Substitutions in a minibinder against Paracoccus RecA

Target, from the Paracoccus recombinase RecA: MKIFVNSGSTATITATRDIVSGELVAEGALVGFAQADAAEGDLVAIVTEGVFQVDVLTATDVELGDVIYLDAGSLTTDATDTVRAGVAYSAGTSDGVTATVNVKINT

Starting minibinder, 83 residues: SEEERERARFRSAEERQLFRIRLIQFAKEELAEQYRNLSLEERERLIEELIQAGIARGNPPPDDEESKAEIAARIEEIRRRRQ

Backbone model:
Amino acid sequence: MKIFVNSGSTATITATRDIVSGELVAEGALVGFAQADAAEGDLVAIVTEGVFQVDVLTATDVELGDVIYLDAGSLTTDATDTVRAGVAYSAGTSDGVTATVNVKINT
Amino acid sequence: SEEERERARFRSAEERQLFRIRLIQFAKEELAEQYRNLSLEERERLIEELIQAGIARGNPPPDDEESKAEIAARIEEIRRRRQ
Repeated sequence: MKIFVNSGSTATITATRDIVSGELVAEGALVGFAQADAAEGDLVAIVTEGVFQVDVLTATDVELGDVIYLDAGSLTTDATDTVRAGVAYSAGTSDGVTATVNVKINT
Repeated sequence: SEEERERARFRSAEERQLFRIRLIQFAKEELAEQYRNLSLEERERLIEELIQAGIARGNPPPDDEESKAEIAARIEEIRRRRQ
């Protein structure tokens, strides 16, 4: 198939800030976890598919299927002035600040 | 050394993520309008700059007026760069 490029599980982006391996970053509507450290201006590969266990900023509990958003490199349940990052793939109990949630990104 | 371990604490993705969460929560609670007026890219720069300042000081997450004033000043500096 001539239109196939790759599976889309990773992407290469130009770092807009210094990045540490494992940090969550965004390129427009695309979010991903950095595979390596990168300085601002460097190319870095990001993982763009999968389910990741992460801390989500939320004062309330998270239910399976809840939409999860990205603000300043952090996942949150707050949709206000944020970008969609994915959906909750597990429930998570909030301690009033965060909940640990399995999040399926870019869906 | 103790200094090396302290600096390494803020270099791991897990440690930086925890501090990032606390900074965002603080900004949204104390400086909501100023924070909301930043673009998503500007918020990312704000948080990264605060993380780097925190690494240099070894400070716990912000919860006082000095931290509020520092964050507010940095937001204004970032806004001036738009011009």

The site combined strands and loops of the target, faced mainly by the binder's second and third helices. Target Ala72 and Gly73 offered exposed backbone, Leu57 and Val97 a nonpolar surface, and Asp71 and Asp78 an acidic patch, while Arg17 and Glu23 formed a region of mixed charge. All structures and effects reported here are computed predictions, plausible but untested by experiment. Each variant was compared with the template, the best design up to that point.

The first variant was Lys28Arg/Pro62Glu/Asp63Pro. Binder Lys28, in helix 2, formed salt bridges with target Asp71 and Asp78; the other two were loop residues outside the interface. The combination was expected to help and became the template. Arg28 kept the bridges and added a hydrogen bond to the backbone of target Thr80. Its broad guanidinium group may explain the gain, although the loop substitutions could have contributed.

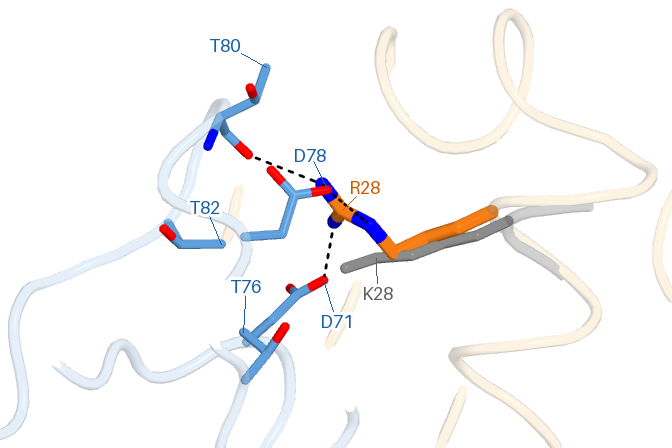
Lys28Arg near target Asp71, Asp78 and Thr80, with the old side chain gray, the new one orange and target residues blue. The close-ups each come from a single predicted structure, whose polar contacts are dashed; the text goes by what most predictions agree on, which may be fewer bonds.

In Gln17Gly/Arg20His/Leu40His, the original Gln17 grazed target Ser74, Arg20 engaged target Glu23 and the Ala72 backbone, and Leu40 touched target Val83. Little change was expected, and the template stayed. His20 kept the backbone hydrogen bond but lost both the salt bridge and the proximity to like-charged target Arg17, effects that may have cancelled.

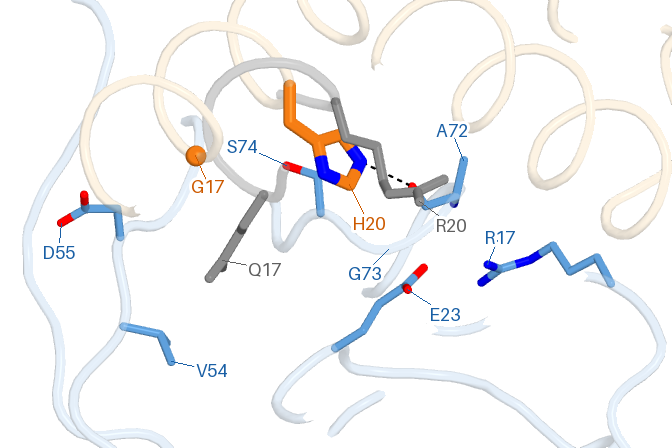
Arg20His and Gln17Gly near target Arg17, Glu23, Ala72 and Ser74.

Arg16Lys/Ile24Trp/Arg28Trp altered helix 2, where Arg16 paired with target Glu23, Ile24 lay against target Leu57, Asp71 and Ala72, and Arg28 held the acidic patch. It was expected to hurt severely. No reliable complex emerged, so crowding by tryptophan and loss of the Arg28 charge remained conjectures.

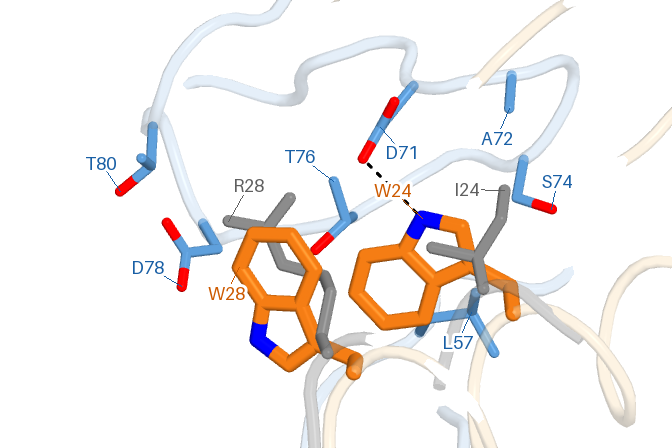
Ile24Trp and Arg28Trp near target Leu57, Asp71, Ala72 and Asp78.

Arg16Lys/Ile24Trp/Leu40His repeated two of those substitutions, sparing Arg28 and replacing the leucine beside target Val83. This too was expected to hurt greatly, and the binder could not be placed with confidence. Because His40 had been tolerated earlier and Lys16 conserved charge, the bulk of Trp24 was the leading suspect.

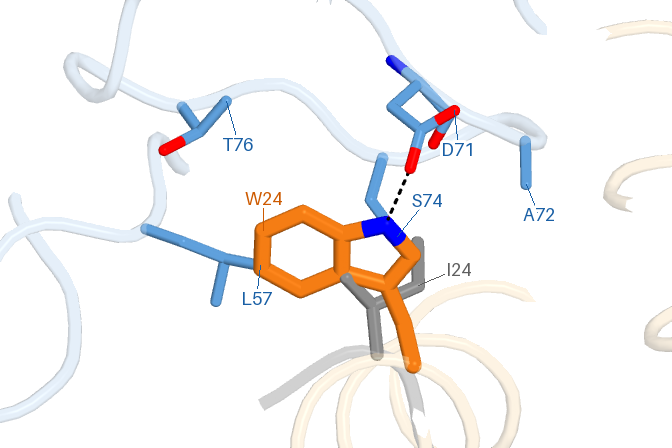
Ile24Trp near target Leu57, Asp71, Ala72 and Ser74.

Arg36Glu reversed the charge of a helix 2 residue that paired with target Asp78 and touched Thr80. The reversal was expected to hurt. Glu36 still reached target Thr80, but its carboxylate now sat near Asp78, probably turning attraction into repulsion.

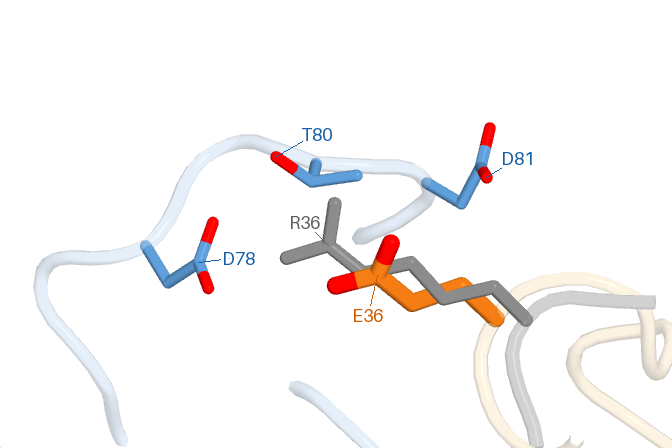
Arg36Glu near target Asp78, Thr80 and Asp81.

Ile21Thr changed a helix 2 side chain resting on target Asp55, Leu57 and Thr98. Expected to help, it was carried forward. Thr21 retained contact with target Leu57 and hydrogen-bonded to Ser74, which suggested that, in this template, a hydroxyl more than repaid the lost packing.

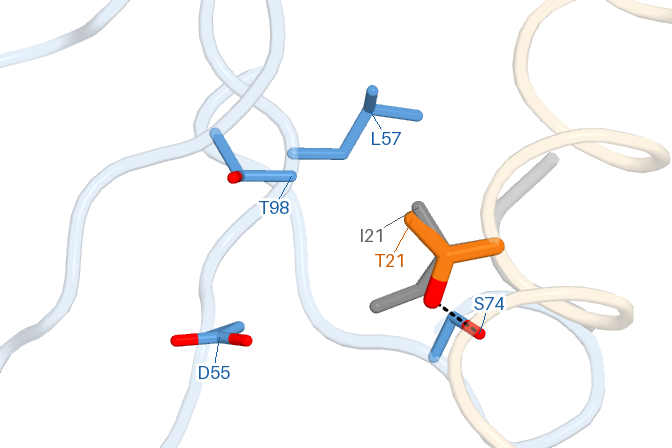
Ile21Thr near target Asp55, Leu57, Ser74 and Thr98.

Thr21Ile/Arg22Leu/Glu44Ala reverted that threonine and replaced Arg22, which skimmed target Val97, and Glu44, which touched target Ala72. Together they were expected to hurt badly. Ile21 regained its earlier packing and lost the hydrogen bond, while Ala44 scarcely reached the target. The reversion may have contributed, but its share could not be separated from the removal of two charged residues.

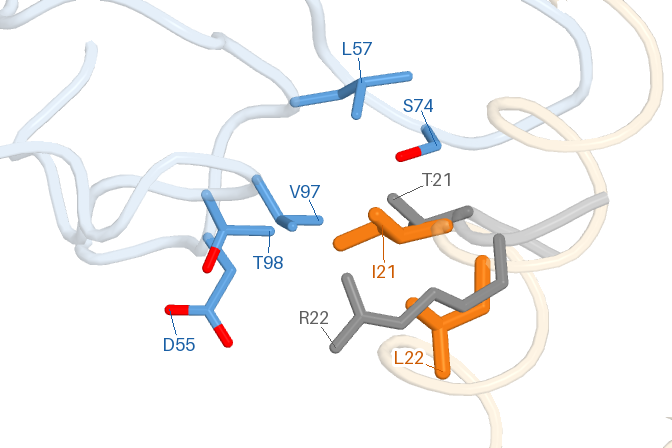
Thr21Ile and Arg22Leu near target Asp55, Leu57, Ser74 and Val97.

Of the residues changed in Arg5Leu/Gln25Arg/Ala27Val, only Gln25 had a steady partner, target Leu57. The variant was expected to hurt substantially. Arg25 reached target Leu57 and Val97, and Leu5 and Val27 stayed off the interface. These contacts did not explain the result; an effect on the binder's own fold was possible.

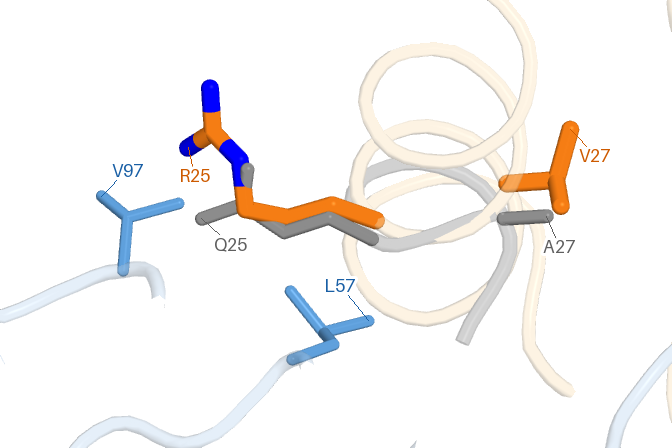
Gln25Arg and Ala27Val with target Leu57 and Val97.

Next came Arg22Glu/Tyr35Phe/Arg45Pro. Binder Arg22 lay at the edge of target Val97, Tyr35 hydrogen-bonded to target Asp71, and Arg45 paired with target Glu40. The set was expected to hurt severely and gave no dependable binding geometry. Phenylalanine lacks the bonding hydroxyl, and proline could have disrupted helix 3, but neither cause was isolated.

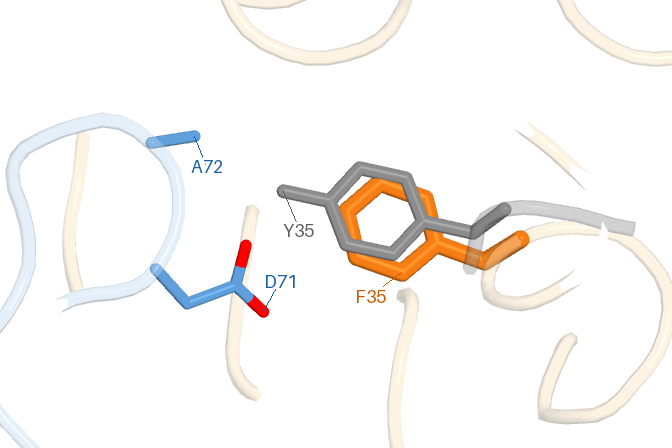
Tyr35Phe near target Asp71 and Ala72.

Arg20Glu/Arg45Ala/Glu48Ala replaced the salt-bridge partners of target Glu23, Glu40 and Arg17, respectively. These substitutions were expected to hurt by a wide margin. The bridges disappeared and binder Glu20 faced the like charge of target Glu23, so poorer charge matching was the likely cause.

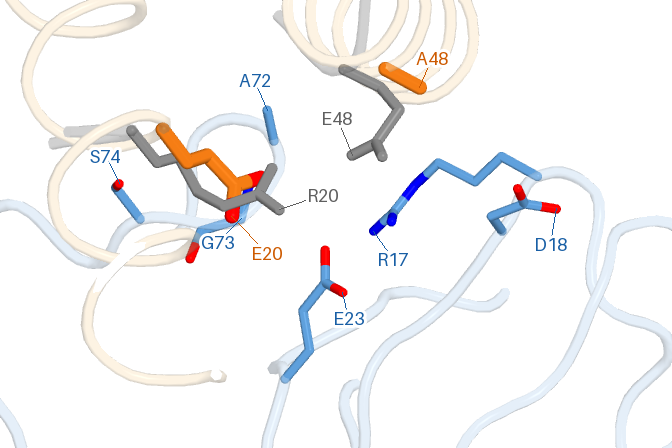
Arg20Glu and Glu48Ala near target Arg17, Glu23 and Gly73.

In Gln25Tyr/Arg45Lys/Ile47Asn, the outgoing residues contacted target Leu57, Glu40 and Ala72, in that order. The variant was expected to hurt greatly. Tyr25 added packing against target Val97 and Lys45 preserved its salt bridge, but Asn47 hardly met target Ala72, whose backbone also lost its bond to binder Arg20. Loss of nonpolar support for this loop was a plausible reason.

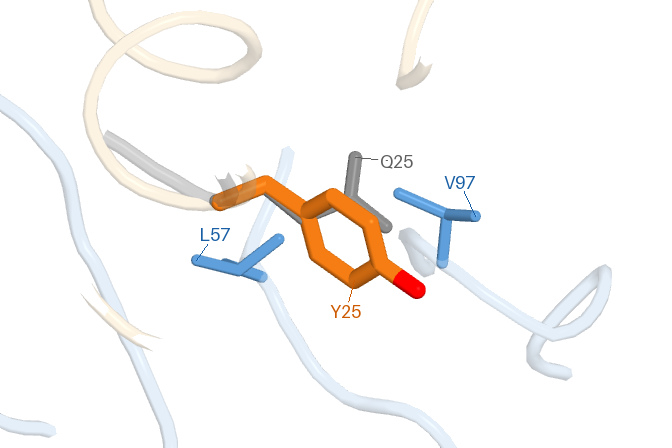
Gln25Tyr near target Leu57 and Val97.

The single substitution Ile24Arg changed the residue seated against target Asp71 and Ala72. On its own it was expected to hurt severely, leaving no credible model of the complex. Taken with the tryptophan variants, this suggested too little room for a large side chain, even a positive one beside an aspartate.

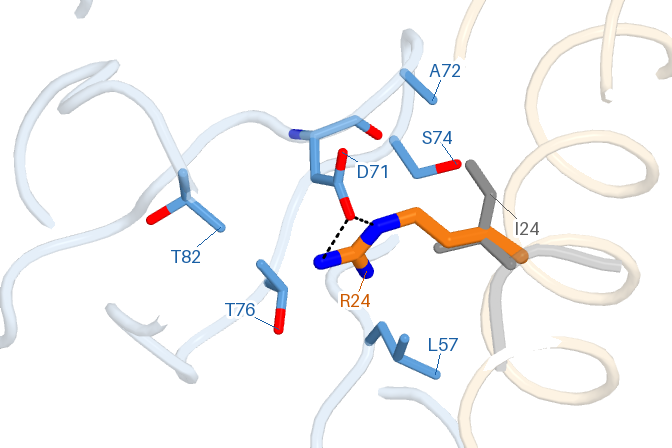
Ile24Arg near target Leu57, Asp71, Ala72 and Ser74.

Arg20Lys/Ile24Leu/Gln25Arg involved the same isoleucine, the arginine linking target Glu23 and Ala72, and the glutamine on target Leu57. It was expected to hurt, though less drastically. Lys20 kept the salt bridge but lost the backbone hydrogen bond, and Leu24 exchanged target Ala72 for Leu57 and Ser74. A looser hold on that loop may have been responsible.

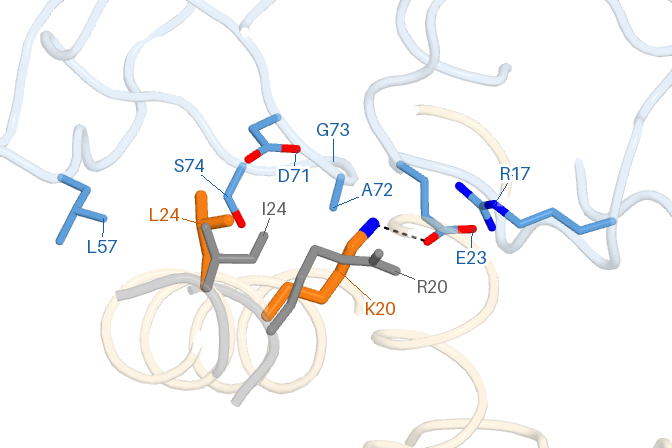
Arg20Lys and Ile24Leu near target Glu23, Leu57, Asp71 and Ala72.

Before Glu14Arg/Ile24Val/Leu40Phe, binder Glu14 had no lasting contact, Ile24 met target Asp71 and Ala72, and Leu40 met target Val83. The three together were expected to help and entered the template. Arg14 formed a salt bridge with target Asp55 and a hydrogen bond to Thr100, Val24 settled against target Ser74, and Phe40 covered target Ala26, Leu70 and Val83. The new charge pair, the compact valine and the wider hydrophobic contact could each have contributed.

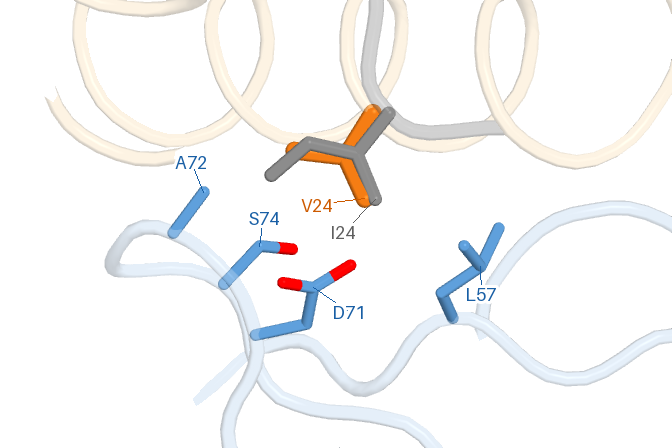
Ile24Val near target Leu57, Asp71, Ala72 and Ser74.

Thr21Ile/Gln25Arg/Glu29Arg changed two residues touching target Leu57, of which Thr21 also bonded to target Ser74, along with the unengaged Glu29. This variant was expected to help and was adopted. Ile21 packed against target Asp55, Leu57 and Thr98, Arg25 spanned target Leu57 and Val97, and Arg29 found no steady partner. Both Ile21 and Arg25 had made the same contacts in poorer variants, so contacts alone did not explain the gain. The altered template or the charge reversal at position 29 may have mattered.

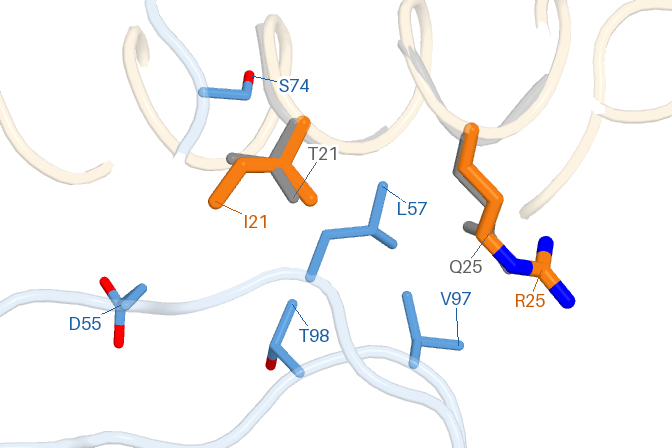
Thr21Ile and Gln25Arg near target Asp55, Leu57, Val97 and Thr98.

Leu18Tyr/Arg28Asn/Phe40Val replaced the leucine on target Asp55, the arginine at the acidic patch and the phenylalanine over target Ala26, Leu70 and Val83. It was expected to hurt badly. The binder shifted, Asn28 and Val40 lost touch with the target, and Tyr18 lay on target Asp71 and Ser74. Shortening two anchoring side chains probably allowed the movement.

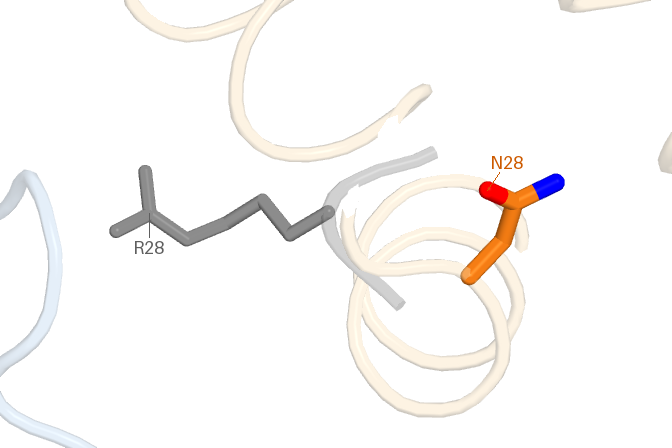
Arg28Asn, with the old binder superimposed on the new pose and no target residue near enough to draw.

The best design was therefore the template produced by Thr21Ile/Gln25Arg/Glu29Arg. With Ile21 restored, it differed from the start by Glu14Arg/Ile24Val/Gln25Arg/Lys28Arg/Glu29Arg/Leu40Phe/Pro62Glu/Asp63Pro, a set expected to help greatly, and its interface was modelled with confidence.

Final sequence: SEEERERARFRSARERQLFRIRLVRFARRELAEQYRNLSFEERERLIEELIQAGIARGNPPEPDEESKAEIAARIEEIRRRRQ

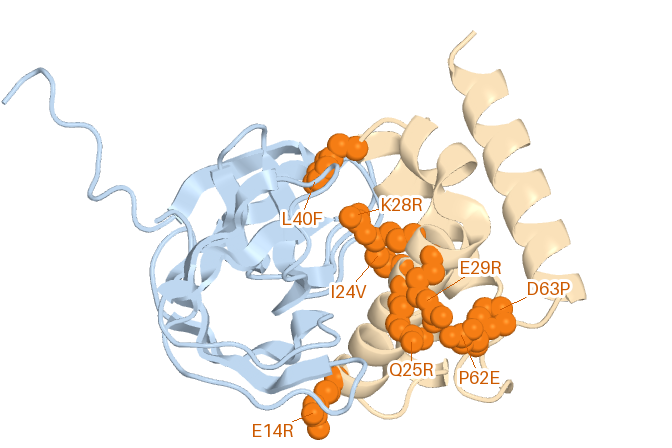
The final complex, with the target pale blue, the binder pale orange and side chains that differ from the start as orange spheres.

Overall, the predictions favored arginines facing the target's carboxylates: binder position 14 at Asp55, 16 and 20 at Glu23, 28 at Asp71 and Asp78, 36 near Asp78 or Asp81, and 43 at Asp71. At positions 20, 28 and 43, arginine also bonded to target backbone. Binder Tyr35 donated a hydrogen bond to target Asp71, while Arg45 and Glu48 complemented target Glu40 and Arg17. For packing, the preferred designs had a compact valine or isoleucine at 24, isoleucine at 47 against target Ala72, and phenylalanine at 40 over target Ala26, Leu70 and Val83. Beside target Leu57, the choice of threonine or isoleucine at 21, and of glutamine or arginine at 25, appeared to depend on context.

The predictions argued most directly against arginine at 24 and glutamate at 36. Evidence from combined substitutions, and thus less certain, also disfavored tryptophan at 24, an acid at 20, short side chains at 28 and 40, proline within helix 3 and a polar residue at 47.